Client: The target is a phage head-tail adaptor from a Phycisphaerales bacterium.

Target sequence: MRAGKLRHRIELQSVGRAKADDGQSIETFTTYATVWADIKPMRGAEAIEAQQQSGQNWFKITVRYNASINIKDRIAFKSRVFEVNYALDFEERKIFQELTCTEIV

Starting binder: GGGSGSSEARARRIEALIERNAENLAEFLRRVAARRDPHKKATVELAVAAFKEQVREHYPGFDRSRIEPIFREVDRLKEEILAQ

Computed backbone of the complex, before any changes:
Amino acid sequence: MRAGKLRHRIELQSVGRAKADDGQSIETFTTYATVWADIKPMRGAEAIEAQQQSGQNWFKITVRYNASINIKDRIAFKSRVFEVNYALDFEERKIFQELTCTEIV
Amino acid sequence: GGGSGSSEARARRIEALIERNAENLAEFLRRVAARRDPHKKATVELAVAAFKEQVREHYPGFDRSRIEPIFREVDRLKEEILAQ
């Protein structure tokens, strides 16, 4: 993957928990970085079928390698929000990582 | 069987990378199982399917005999989790 292919600006957000006014625990999100990314829907016949059956929408979001990215971090892009499920790295040198994400609708 | 030492070394490196990624996936699958998600089945099936697609996308034409055991182990973990 070349850096020029990372064409979208996304926000990396950490998740926290706080008390709402009614005392209920709610999730809160704080942006800790804004980075360049590539965003693509998950492909492949099996993956597409599983998404249709589950009603989930999964995306492959590629960024430069960042050891600080945590599972369950959120990604914000325009009005869209994604939850990071796991990260994969198909190169030995840890230059890029592919974040497998679920879009939260 | 035969082939150059550099070709075998490259194949072993790719296999090791796929195995490392399978370990990251396995960690996710175990977290899904531990939290007793009501959508566990759908999430686990989708994660495994997505992983296999990503491997195929990154290593088209790579030796299937090296990939199949890794995929089989991931499938075994999936079935164990879904049987719980």

Every structure and outcome here is computed, and nothing has been measured. What do Asn21→Phe and Leu46→Ser do to the binder?

Consultant: The calculation strongly disfavors them, and they are dropped. Binder Asn21 lay against target Leu88 and Phe90 and hydrogen-bonded to the Asp89 backbone, while binder Leu46 nestled among target Ala47, Ala50, Gln51, Gln56 and Trp58. With both replaced, no reliable binding arrangement emerges, and either swap could be responsible.

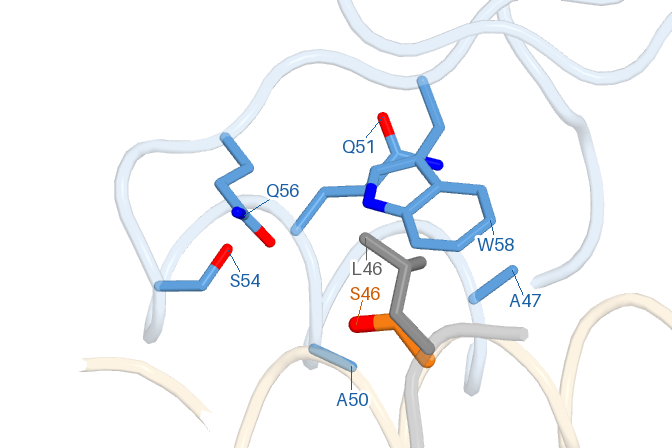
Binder Leu46→Ser near target Gln51, Gln56 and Trp58, with the old side chain gray, the new one orange and target residues blue. The close-ups each come from a single predicted structure, whose polar contacts are dashed; the text counts only contacts that most of the models share.

Client: What about Leu17→Arg with Arg31→Gln?

Consultant: The calculation is indifferent, so the starting binder remains the working design. In the binder's first helix, Leu17 touched target Glu91 and Glu92. Arginine adds a salt bridge to target Asp89, with no net benefit. Binder Gln31 meets target Ile71 as Arg31 did.

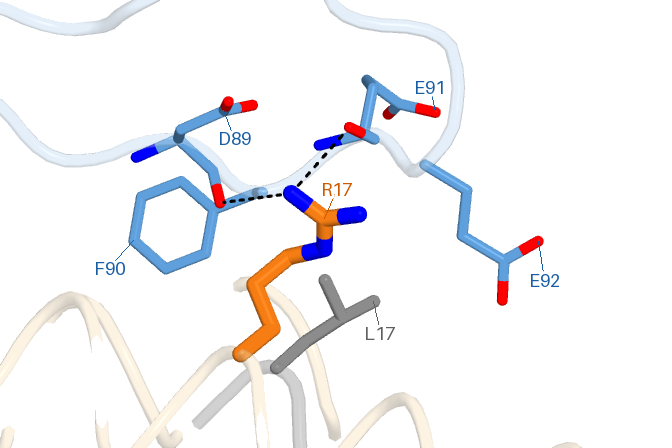
Binder Leu17→Arg beside target Asp89, Glu91 and Glu92.

Client: And Gln54→Phe, in the binder's second helix?

Consultant: It is favored by the calculation and enters the working design. Glutamine hydrogen-bonded to target Glu98 and Thr100. Phenylalanine gives up those bonds but still lies against target Leu88 and Phe90, suggesting that this patch values a nonpolar partner more.

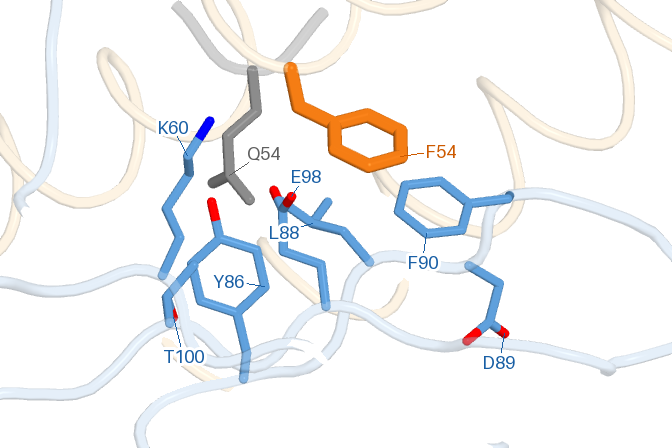
Binder Gln54→Phe among target Leu88, Phe90, Glu98 and Thr100.

Client: How does Thr43→Leu fare?

Consultant: This swap is heavily disfavored and is discarded. Binder Thr43 hydrogen-bonded to target Gln56, whereas leucine only grazes Gln56 and Trp58. Binder Phe28 also loses target Trp58. A small polar side chain probably suits this spot better.

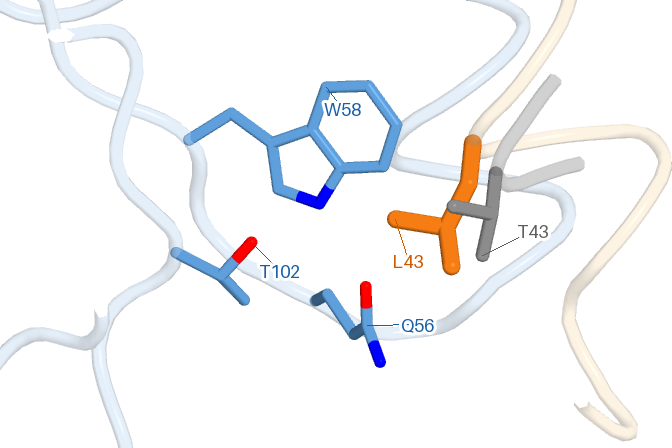
Binder Thr43→Leu near target Gln56 and Trp58.

Client: Suppose the next round makes Ala50→Val and Phe54→Leu?

Consultant: The calculation favors the pair, and both carry forward. Binder Ala50 touched target Met42, and the larger valine reaches Trp58 too. Binder Leu54 keeps target Leu88 and Phe90 but leaves Glu98, while binder Phe51 settles against target Tyr86 and Leu88. The nonpolar surfaces seem to fit better, though neither swap can be credited alone.

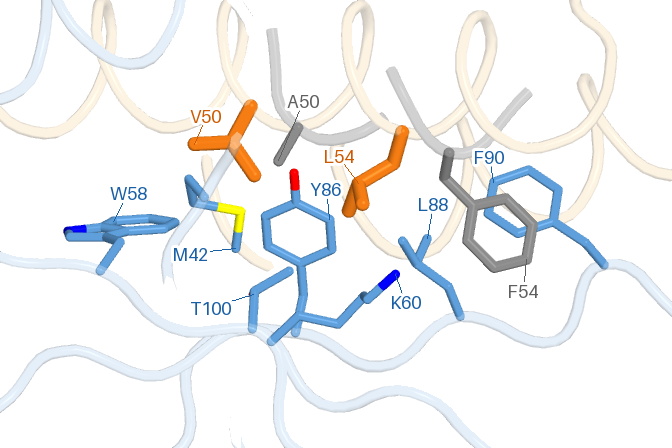
Binder Phe54→Leu and Ala50→Val by target Met42, Trp58, Leu88 and Phe90.

Client: What comes of Val50→Met and Glu53→Leu?

Consultant: They are disfavored, so the working design stands. Binder Met50 extends its reach to target Thr100. However, binder Glu53 lay along target Gly44, Glu46 and Ala47 and hydrogen-bonded to the Glu46 backbone, which leucine's side chain cannot do. The salt bridge from binder Arg56 to target Glu46 also disappears. These polar losses may outweigh the added packing.

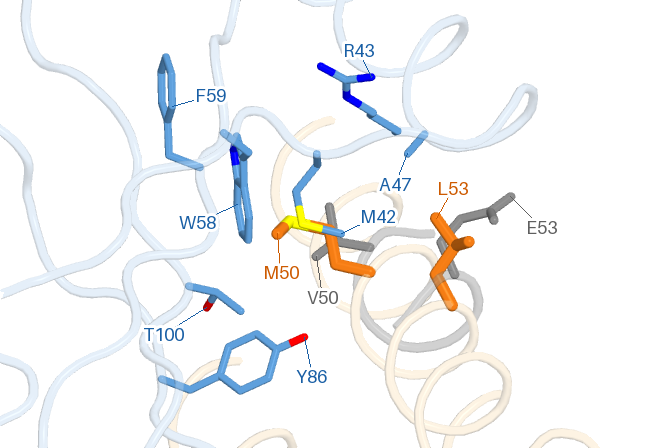
Binder Val50→Met and Glu53→Leu near target Met42, Ala47, Trp58 and Thr100.

Client: And Asn21→Gly, Ala49→Lys and Tyr59→Phe together?

Consultant: The round is neutral in the calculation, and none is kept. Binder Gly21 and Phe59 lose their predecessors' hydrogen bonds to the target backbone at Asp89 and Phe90, respectively. Binder Lys49 only brushes target Glu46, which alanine rested against. A new hydrogen bond from binder Asn24 to target Asp89 may compensate.

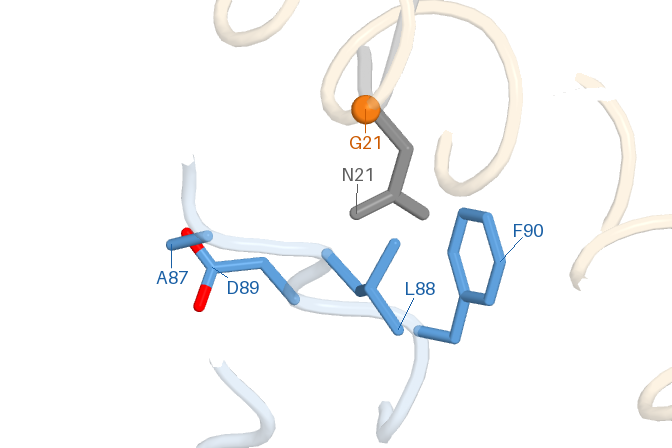
Binder Asn21→Gly beside target Leu88, Asp89 and Phe90.

Client: What does Leu25→Asn do?

Consultant: The calculation disfavors it by a wide margin, so leucine stays. Binder Leu25 rested on target Tyr86. Asparagine keeps that contact and even adds a hydrogen bond, but presumably this does not repay the cost of stripping water from an amide and losing a greasy surface against the ring.

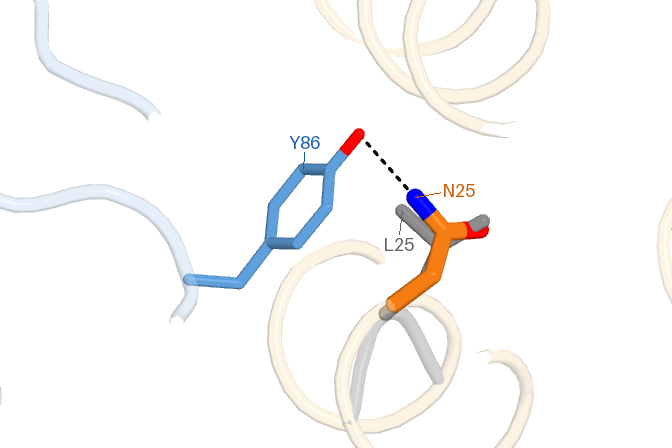
Binder Leu25→Asn next to target Tyr86.

Client: How about Leu17→Phe, Asn24→Asp and Glu57→Thr?

Consultant: That set is strongly disfavored and left behind. Binder Phe17 touches target Glu92 as leucine did. Binder Asp24 loses asparagine's hydrogen bond to the target Ala87 backbone, and binder Thr57 forfeits glutamate's salt bridge with target Lys60. Either polar loss could matter, but this round cannot separate them.

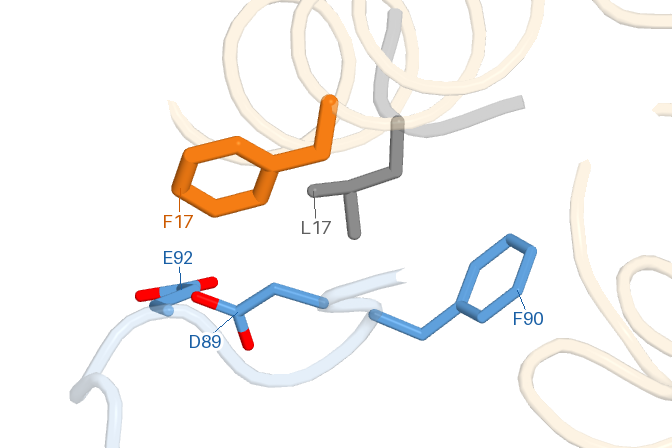
Binder Leu17→Phe near target Asp89, Phe90 and Glu92.

Client: What if Leu17→Arg and Arg31→Gln come with Ala42→Ser?

Consultant: The trio is favored by the calculation and joins the working design. Binder positions 17, 31 and 42 still touch target Glu92, Ile71 and Ser54, respectively, so the contacts don't explain the gain. The first two swaps were neutral earlier, but binder positions 50 and 54 have changed since, so serine cannot take sole credit.

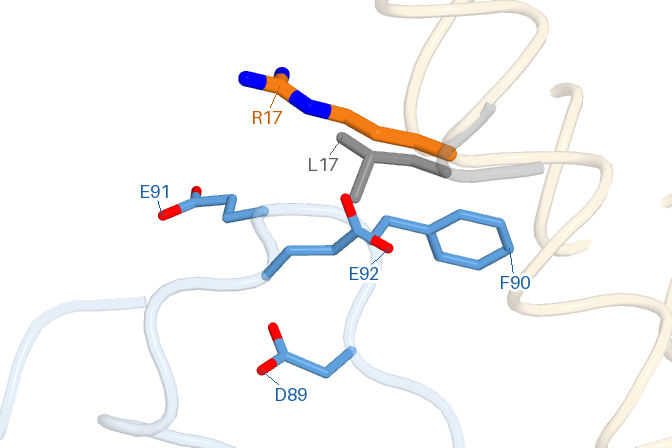
Binder Leu17→Arg alongside target Asp89, Glu91 and Glu92.

Client: What happens with Leu25→Tyr, Leu46→Tyr and Phe51→Tyr?

Consultant: The calculation sharply disfavors them, and none is adopted. Binder Tyr25 still meets target Tyr86, but binder Tyr46 loses leucine's contacts with target Gln51 and Gln56. Binder Phe51 lay against target Tyr86 and Leu88, whereas Tyr51 finds no lasting partner. The extra bulk and hydroxyls may be hard to accommodate.

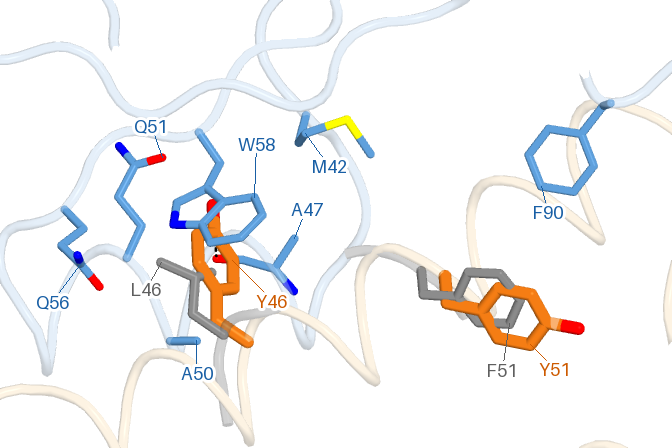
Binder Leu46→Tyr and Phe51→Tyr near target Met42, Gln51, Gln56 and Trp58.

Client: And Asn21→Ile, Glu57→Gln and Tyr59→Met?

Consultant: These are strongly disfavored, leaving the working design unchanged. Binder Ile21 and Met59 still touch target Phe90 but lose their hydrogen bonds to the target backbone. Binder Gln57 trades the salt bridge with target Lys60 for a bond to the Arg43 backbone. Losing those bonds at 21 and 59 was tolerated before, so the salt bridge is a suspect, as are the new shapes.

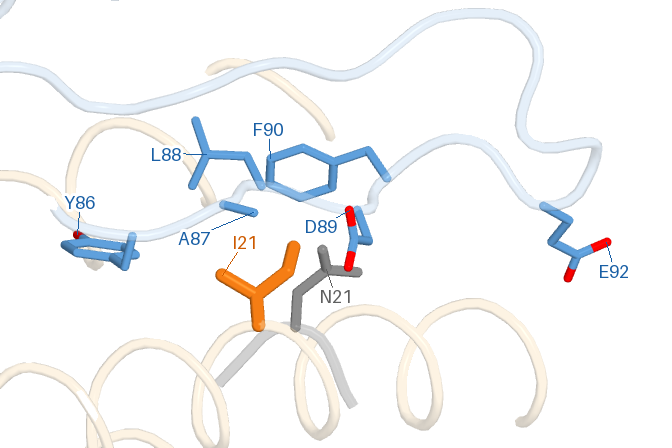
Binder Asn21→Ile against target Leu88, Asp89 and Phe90.

Client: Where does Asn21→Gly with Val50→Asn land?

Consultant: It is heavily disfavored by the calculation and set aside. Binder Gly21 again loses the bond to target Asp89, and binder Asn50 keeps target Met42 but loses Trp58. Since glycine was tolerated in another combination, the polar amide in valine's nonpolar niche is the likelier cause, though unproven.

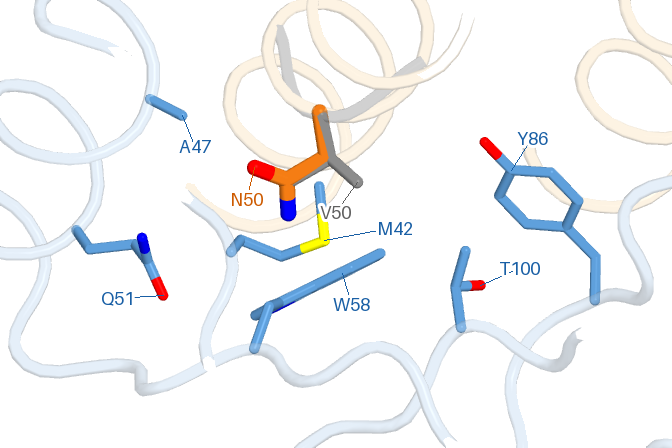
Binder Val50→Asn near target Met42 and Trp58.

Client: What about Ala49→Phe, Val50→Ala and Leu54→Met?

Consultant: The calculation disfavors the combination, so it is not kept. Binder Phe49 spreads onto target Ala47 and Ala50, and binder Met54 gains target Lys60, Phe90 and Glu98 while leaving Met42. Yet binder Ala50 falls short of target Trp58, and binder Glu53 loses its bond to the target Glu46 backbone. The added contacts apparently cannot make up the difference.

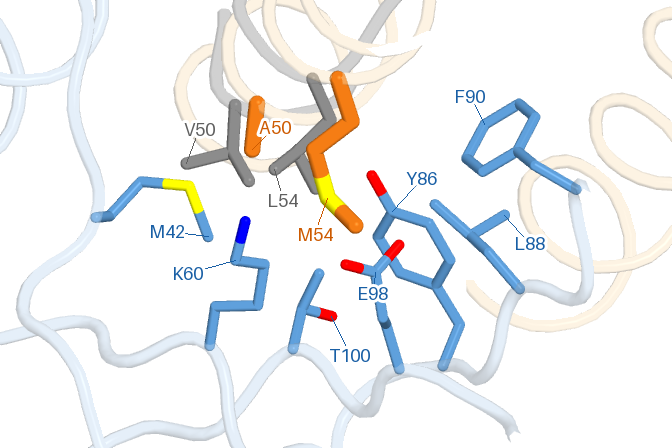
Binder Leu54→Met and Val50→Ala among target Met42, Lys60, Leu88 and Phe90.

Client: How do Leu25→Val and Glu53→Asp compare?

Consultant: They are neither favored nor disfavored, and the working design stays. Binder Val25 preserves a nonpolar contact with target Tyr86. Binder Asp53 keeps the bond to the target Glu46 backbone and adds another to Ala47, while still sitting near Glu46's like charge. Conserving the chemistry probably explains the tolerance.

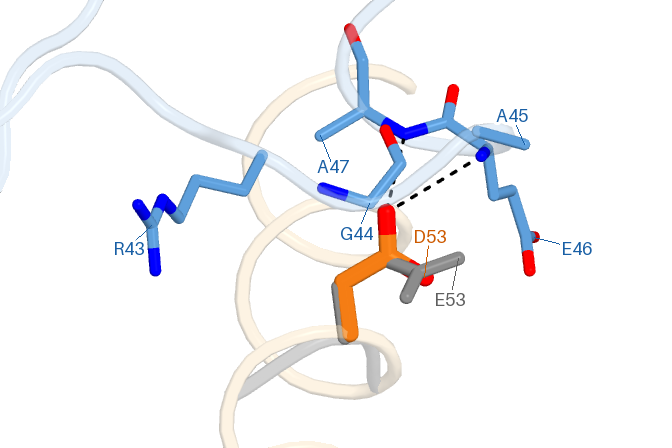
Binder Glu53→Asp beside target Gly44, Glu46 and Ala47.

Client: And Phe28→Tyr with Leu46→Lys?

Consultant: The pair is disfavored by the calculation and dropped. Binder Tyr28 retains phenylalanine's contacts with target Trp58, Ile71, Asn85 and Tyr86, adding a hydrogen bond to Asn85. Binder Lys46 keeps only target Trp58, losing Ala50, Gln51 and Gln56. A charge may suit leucine's niche poorly, though the swap is not isolated.

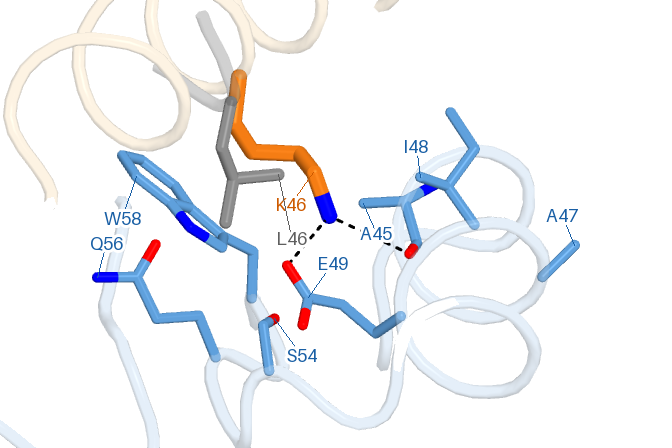
Binder Leu46→Lys near target Gln56 and Trp58.

Client: Which design is best overall?

Consultant: The one carrying Leu17→Arg, Arg31→Gln, Ala42→Ser, Ala50→Val and Gln54→Leu. The calculation strongly favors it over the start, and its predicted interface is confident.

Its sequence: GGGSGSSEARARRIEARIERNAENLAEFLRQVAARRDPHKKSTVELAVAVFKELVREHYPGFDRSRIEPIFREVDRLKEEILAQ

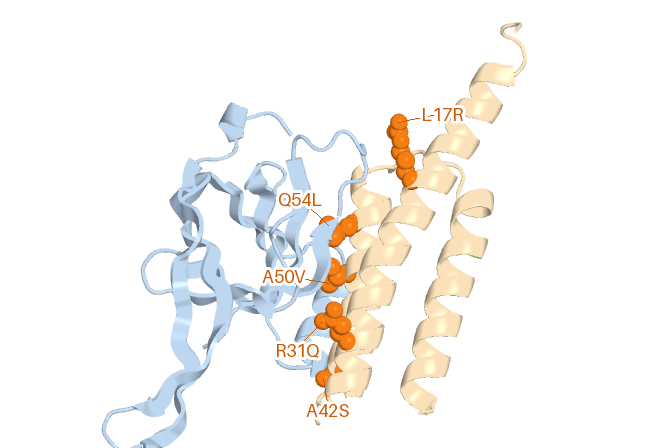
The whole final complex, with the target pale blue, the binder pale orange and side chains that differ from the start as orange spheres.

Client: So what does this target want from a binder?

Consultant: The predictions favor nonpolar cover for target Met42, Trp58, Tyr86, Leu88 and Phe90. On the binder, that means leucine or valine at 25, phenylalanine at 28 and 51, leucine at 46 and 54, and valine at 50.

Around that core, they favor binder Thr43 bonding to target Gln56, an acidic residue at binder 53 meeting the target Glu46 backbone, and binder Glu57 pairing with target Lys60. Binder Asn21, Asn24 and Tyr59 bond to the target backbone, although 21 and 59 tolerated change in one combination.

They argue against asparagine at binder 25 and leucine at 43. Less certainly, because those swaps came in groups, avoid polar or charged residues at 46 and 50, and crowding the core with tyrosines. An extra hydrogen bond or salt bridge is no guarantee of better predicted binding.